# Design review: a helical minibinder for 3-dehydroquinate dehydratase

The binder covered a surface of gammaproteobacterial 3-dehydroquinate dehydratase where helices display mostly hydrophobic side chains, bordered by loops offering aromatic rings, an arginine and exposed backbone. All structures and binding effects described here were predicted by computation, and none was measured.

Target sequence: MSILIVRGPAGQGARGPVPLPRGLLGQLVASVGEAGHALSVRACGDERELLDALRLAHPSGRHALILDAGAAAGSARLARVLASLQLPRVDVDVRAARTAGFADDAKHGCLARVRGYGMQGYMLAAYILLEHLGCSGWSESVHVGT

Starting binder, 69 residues: MSEEEIFDELFEKTIDELMRLFEGLMKVIRDYRENPSISKEEFEAQFEEQMKKLDEAHEKFEKELKARR

This is the structural model for those sequences.
């Protein structure tokens, strides 16, 4: 399985999001890799790039998605694209004020929405996604063992 | 130090505890999925307890991050 993190625009002009901190990215790569998956990250400078990235999610292995829609959150076009995707997905909102992030989102086509944890929310989203993918053997190695 | 370097330094010191908290939350979810004797009310209470721990750790992390800027 290939896990794709898609990051929407920062909302100040046509500019991509600030890069993920190296330490955070390194841990994401390590945790996903221990589960036997590849990780890739796509930063999008505007809504069009975001929609294109989502439409081009290649079927050459099953993809799973961590989506940080950024400034494109709430877009009707984005909602239509997401409704047509049949990929496991967790949404992250790093800008939101704290709200308990586990509203049941089955009607929105995602496993969970992680809000209010800033950049640490990417780690929680990865753990939720990996648990969903049935990596319980791999997850037990991460969860119980060092 | 840049803001990224400050984040990475603090993140490196705290990542093991963060991962342990995430594992605890995942265990609550897994147990509910796999054990039919767990009521929805029990699950919700256990989930809320784990979320409270996570929220406290995140608030502490954010406070320390701001203090280092």
């Amino acid at each position: 399985m290939s896990i794709l993190i898609v990051r929407g625009p920062a909302g100040q002009g046509a500019r991509g999001p600030v890069p993920l901190p190296r330490g955070l990215l390194g841990q994401l790569v390590a945790s996903v890799g221990e589960a036997g998956h590849a990780l890739s990250v796509r930063a999008c400078g505007d809504e069009r790039e975001l929609l294109d990235a989502l439409r081009l999610a290649h079927p050459s292995g099953r993809h799973a998605l961590i989506l940080d829609a950024g400034a494109a959150a709430g877009s009707a076009r984005l909602a239509r694209v997401l409704a047509s995707l049949q990929l496991p997905r967790v949404d992250v909102d790093v800008r939101a004020a704290r709200t308990a992030g586990f509203a049941d989102d089955a009607k929105h086509g995602c496993l969970a929405r992680v809000r209010g944890y800033g950049m640490q929310g990417y780690m929680l989203a990865a753990y939720i996604l990996l648990e969903h993918l049935g990596c319980s053997g791999w997850s037990e190695s991460v969860h119980v063992g060092t | 130090m840049s803001e990224e370097e400050i984040f990475d330094e603090l993140f490196e010191k705290t990542i093991d505890e963060l991962m342990r908290l995430f594992e605890g939350l995942m265990k609550v979810i897994r147990d509910y999925r796999e054990n039919p004797s767990i009521s929805k009310e029990e699950f919700e209470a256990q989930f809320e307890e784990q979320m409270k721990k996570l929220d406290e750790a995140h608030e502490k992390f954010e406070k320390e991050l701001k203090a280092r800027r």

Binder helix 1 ran from target P21 and G23 across M123 and Y127 to E131. Binder helix 2 lay against target R98, Y117 and Q120. Each variant was made from the running best, initially the starting binder, and compared with it. Edits always name binder residues.

1. E23D was favored by the calculation and became the running best. The glutamate in helix 1 had rested against target Y127, which the shorter aspartate only grazed. Binder M19 gained contact with target Q27, and binder R33 with target C135, so shortening the acid may have let the helix settle better.

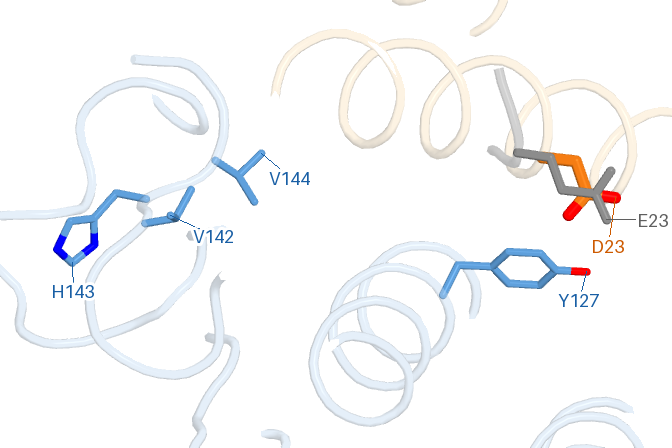
E23D near target Y127 and V142 to V144, with the old side chain gray, the new one orange and target residues blue. The close-ups each come from a single predicted structure, whose polar contacts are dashed; the description keeps to bonds found in a majority of the models.

2. F47H + D55E was predicted to diminish binding sharply. In helix 2, histidine lost the phenylalanine's contact with target F102. Glutamate still touched target R98 but lacked the aspartate's salt bridge to it and hydrogen bond to target Y117. Those bonds may depend on side-chain length, although either edit could have caused the decline.

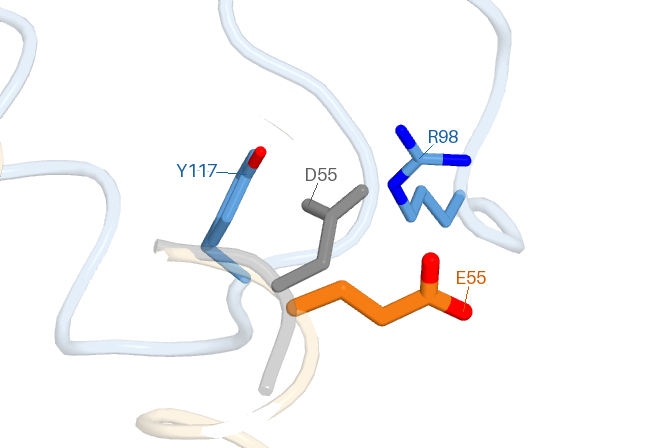
D55E with target R98 and Y117.

3. R33Y + M51W was strongly disfavored. Binder R33 had touched target C135 and binder M51 had touched target F102, but the variant could not be placed reliably. The bulky rings may have been hard to accommodate.

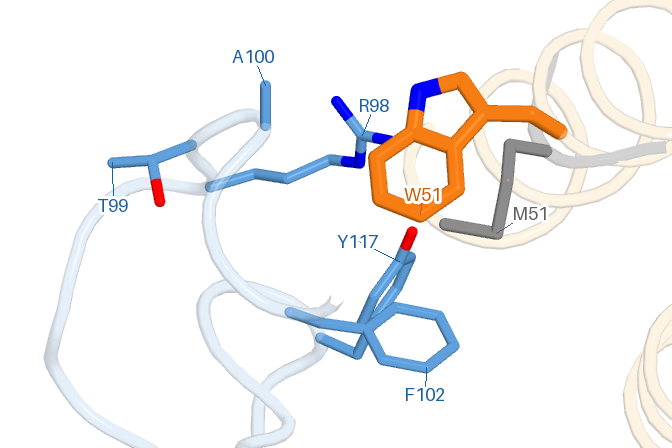
M51W, overlaid on the earlier pose, with target R98, A100, F102 and Y117.

4. The calculation heavily disfavored I29E + M51K. Binder I29 had brushed target V144, while binder M51 lay against target F102. Both edits replaced hydrophobic side chains with charged ones, and no dependable pose emerged to help separate their effects.

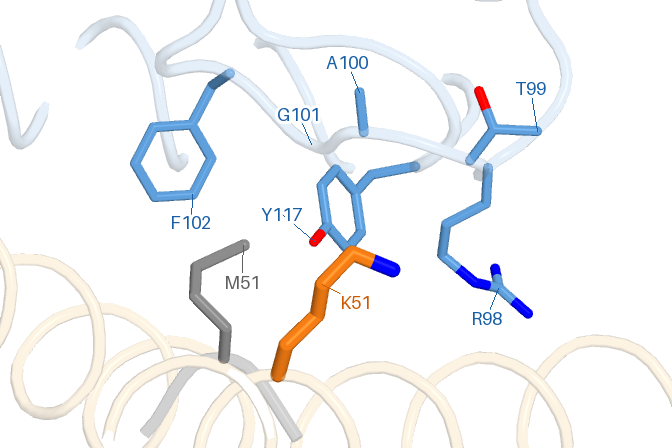
M51K with target R98 to F102 and Y117.

5. E12V + F47Y was predicted to diminish binding greatly. Binder E12, in helix 1, had no persistent partner, whereas binder F47 had met target F102. The edits removed a charge and added a hydroxyl, but the resulting pose was too uncertain to show which mattered.

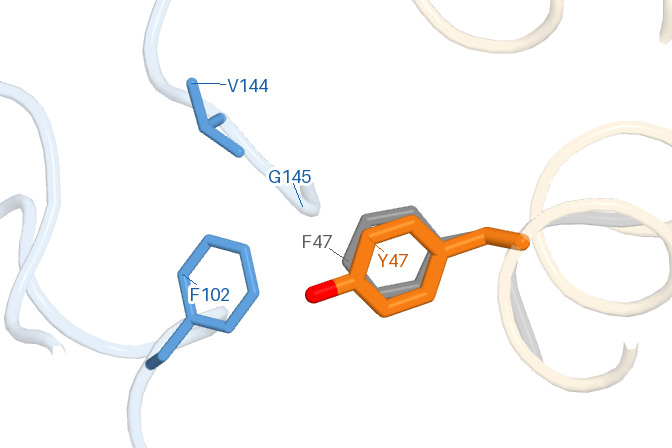
F47Y, overlaid on the earlier pose, with target F102, V144 and G145.

6. F7Y + D8N was strongly disfavored by the calculation. Early in helix 1, the new ring still lay on target P21 and M119, and asparagine kept the hydrogen bond to the target G23 backbone. The losses came elsewhere: binder F11 left target M123, and binder L25 and M51 left target F102. Together, these modest edits may have disturbed distant packing.

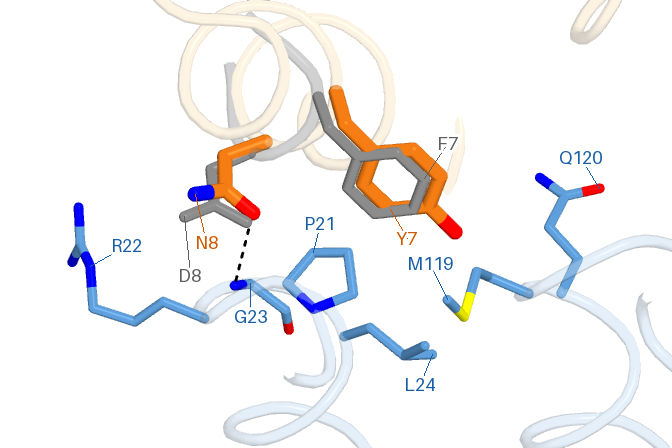
F7Y + D8N with target P21, G23 and M119.

7. I29E alone was predicted to diminish binding severely. The isoleucine's light touch on target V144 gave way to a complex with no trustworthy pose. This end of helix 1 may tolerate an acid poorly, which would be enough to account for variant 4 without implicating M51K.

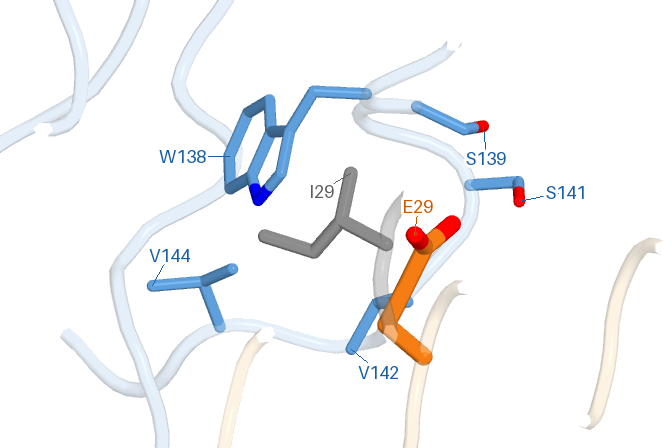
I29E with target W138, V142 and V144.

8. The calculation disfavored E4Y + H58F. Tyrosine spread over target V18, P19 and P21, trading a backbone hydrogen bond at target R22 for one at P19. In helix 2, phenylalanine stayed against target Y117 but could not reproduce the histidine's hydrogen bonds to target Q120 and the G116 backbone. The added packing plausibly failed to repay that loss.

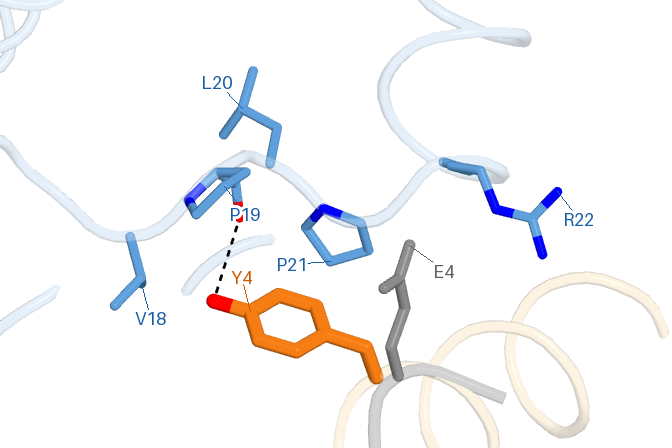
E4Y with target V18 to R22.

9. R33Q + F61V was heavily disfavored. Binder R33 had contacted target C135, and binder F61 had covered target Q120. Both replacements were smaller and may have reached less well, but the model gave no reliable arrangement to confirm this.

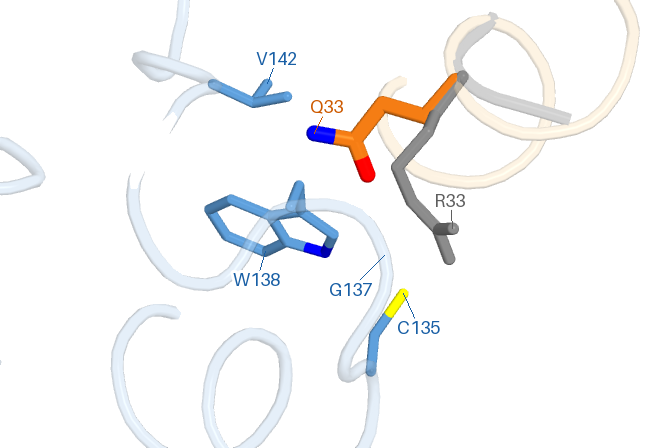
R33Q, overlaid on the earlier pose, with target C135, W138 and V142.

10. I15T + D16E was predicted to boost binding, and both edits joined the running best. In mid-helix 1, threonine only skimmed target Q27, where isoleucine had packed, and neither acid at binder position 16 held a lasting contact. Binder D8 gained contact with target P21 and a hydrogen bond to the target R22 backbone. The benefit may have been indirect and could not be assigned to either edit.

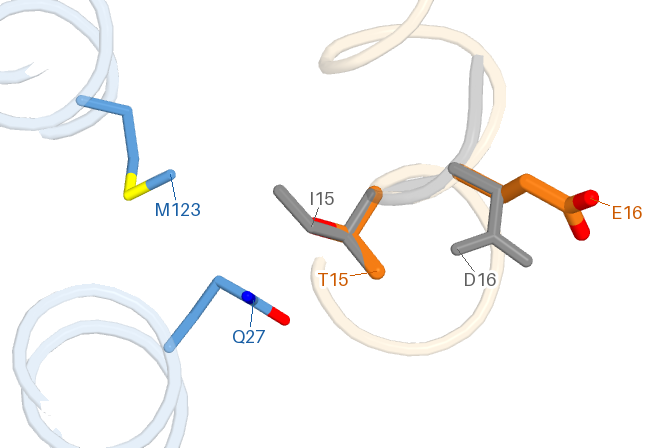
I15T + D16E with target Q27 and M123.

11. F7Y left predicted binding essentially unchanged and was not kept. Tyrosine covered target P21 and M119 as phenylalanine had, suggesting room for the hydroxyl. Binder E59 gained contact with target R98, while binder F11 lost target M123.

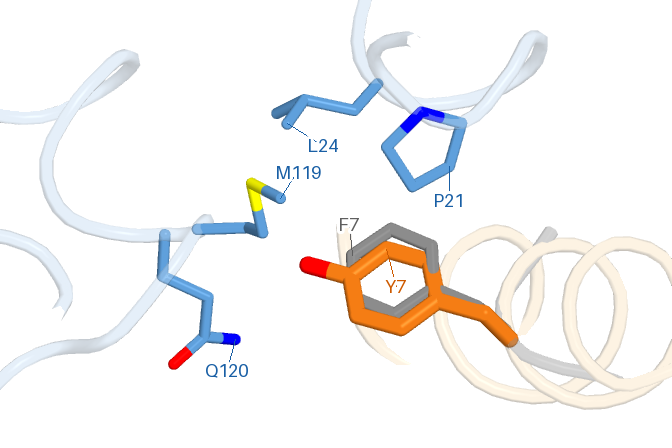
F7Y with target P21, L24, M119 and Q120.

12. E12V was strongly disfavored by the calculation. Unlike the glutamate, valine settled against target G23, and the binder shifted. Binder E4 lost its hold on target P21 and the R22 backbone, despite gains elsewhere at target Q27 and Y127. The new hydrophobic spot may have drawn helix 1 out of position, and could also explain variant 5.

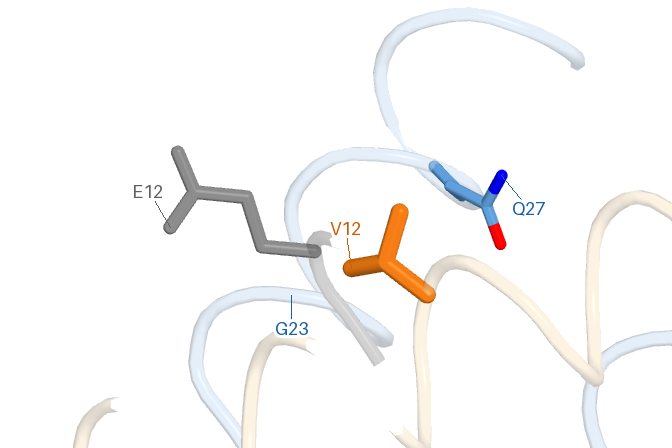
E12V with target G23 and Q27.

13. E12V + I29E was predicted to diminish binding greatly. Neither original residue had a stable contact in the running best. Binder E29 also found none, while binder V12 met target G23 and Q27, bonding to the latter through its own backbone. The pose moved again, detaching binder E4 and separating binder F7 from target M119, consistent with a displaced helix.

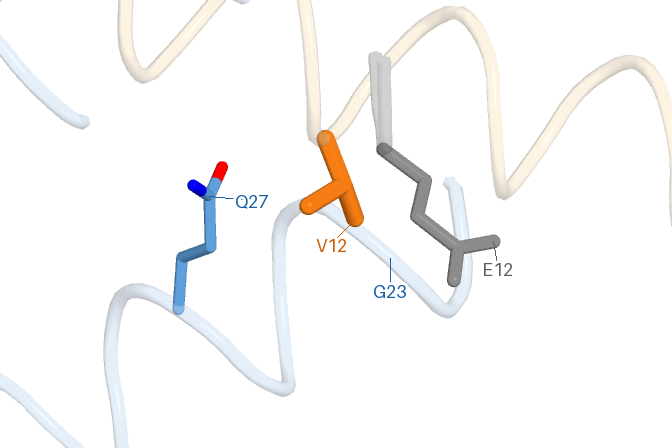
E12V, from E12V + I29E, with target G23 and Q27.

14. The calculation strongly disfavored E4F + F7L. Both original residues had rested on target P21, with binder E4 also bonding to the target R22 backbone and binder F7 reaching target M119. No credible pose remained. Removing a polar group and a ring from their respective sites may have loosened this end of the helix.

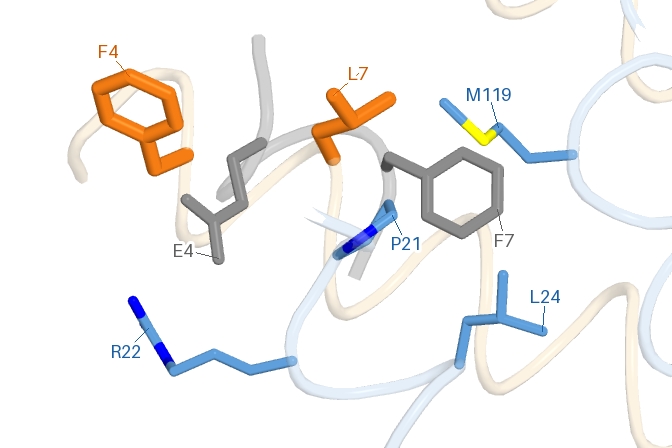
E4F + F7L with target P21, R22 and M119.

15. D8N made no appreciable difference to predicted binding and was not carried forward. The amide kept the hydrogen bond to the target G23 backbone but gave up target P21 and R22, so the charge appeared dispensable. Both edits of variant 6 were thus tolerated singly, though on a later running best.

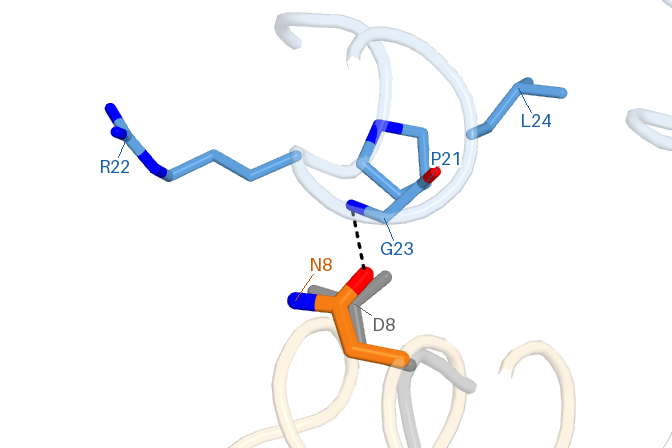
D8N with target P21 to L24.

16. I29E, now on the updated running best, was heavily disfavored. The isoleucine had no lasting target contact here, yet replacing it again left the pose unresolved. The contacts did not explain this; the charge might have disturbed the binder's own packing.

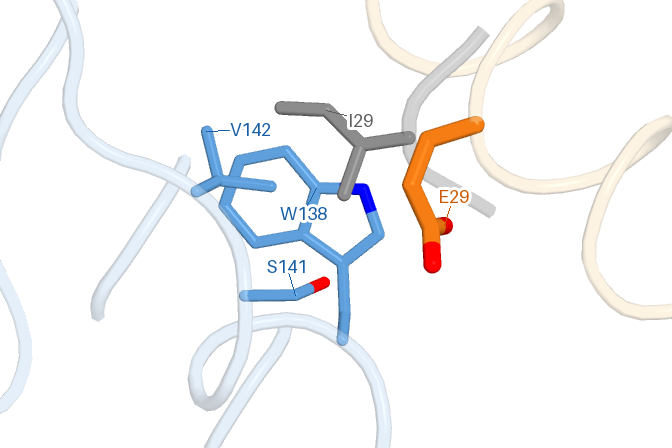
I29E with target W138, S141 and V142.

17. F47Y + M51K was favored by the calculation and became the running best. Beforehand, binder F47 had no regular partner and binder M51 only grazed target Y117. The tyrosine now hydrogen-bonded to the target A100 backbone. The lysine lay along target A100 and F102 and bonded to target Y117 and the T99 backbone, while binder F22 gained target F102 and I128. Pairing with this loop apparently outweighed the lysine's closeness to positively charged target R98. Each edit had earlier been coupled to one that was strongly disfavored alone.

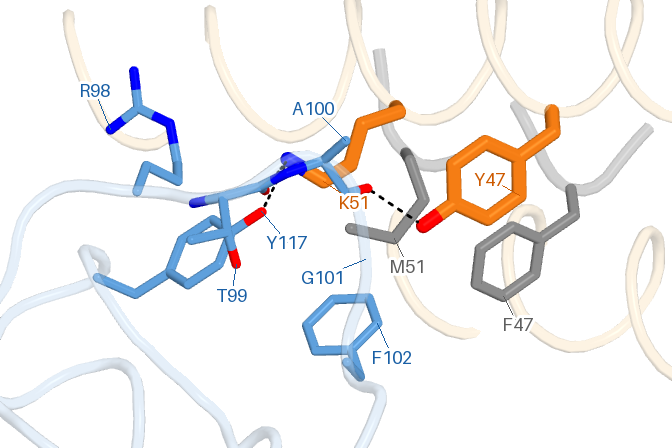
F47Y + M51K with target R98 to F102 and Y117.

18. F7M + L18V was predicted to diminish binding sharply. Valine preserved the leucine's contact with target Q120, but methionine lost the ring's contacts with target P21 and M119. Binder E4 also let go, and binder F11 left target G23. The pattern suggested a need for the ring, although neither edit was tested alone.

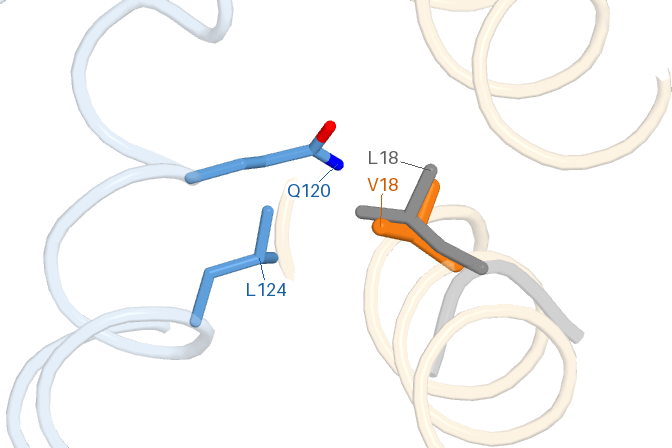
L18V with target Q120 and L124.

19. R30K + Y47R was strongly disfavored. Binder R30 had formed a salt bridge with target E131 and a hydrogen bond with target Y127, while binder Y47 had bonded to the target A100 backbone. The variant's placement was uncertain. Lysine may have lacked arginine's reach, or another positive charge near binder K51 may have been unwelcome.

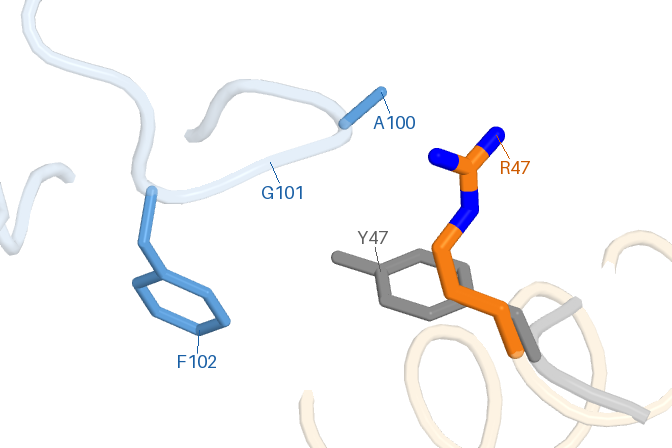
Y47R, overlaid on the earlier pose, with target A100, G101 and F102.

The best design overall was variant 17, carrying I15T + D16E + E23D + F47Y + M51K. The calculation favored it greatly over the start and modelled its interface with confidence.

Final binder: MSEEEIFDELFEKTTEELMRLFDGLMKVIRDYRENPSISKEEFEAQYEEQKKKLDEAHEKFEKELKARR

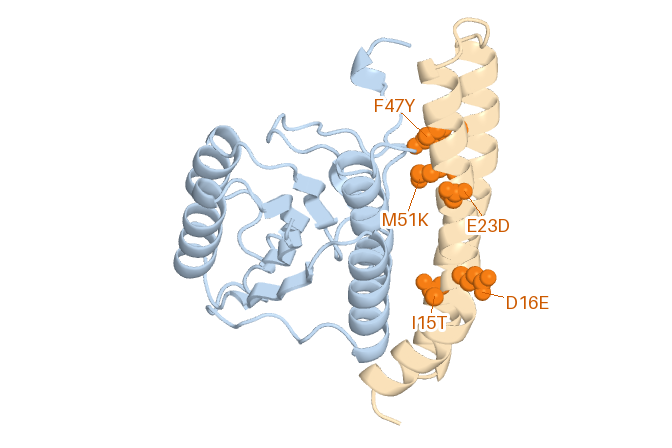
The final complex, with the target pale blue, the binder pale orange and side chains that differ from the start as orange spheres.

Along helix 1, the predictions favor a hydrophobic face with polar anchors at its ends. An aromatic residue at binder position 7 covers target P21 and M119, and binder F11 lies over target G23, L24 and M123. Binder M19, F22, L25 and M26 share the patch around target F102, L124 and Y127. Binder E4 and an aspartate or asparagine at position 8 bond to target backbone, while binder D23 and R30 engage target Y127, with the arginine also pairing with target E131.

Along helix 2, they favor hydrogen-bonding side chains: binder Y47 and K51 together for the target T99 and A100 backbone, binder D55 and E59 for target R98, and binder H58 for target G116 and Q120. Binder L54 and F61 add packing against target Y117 and Q120, respectively.

The predictions argue most clearly against valine at binder position 12 and glutamate at 29, although the original residues made little or no target contact. Evidence from paired edits also cautions against removing the rings at binder positions 7 and 61, lengthening the acid at 55, or giving up the hydrogen bonds at 58.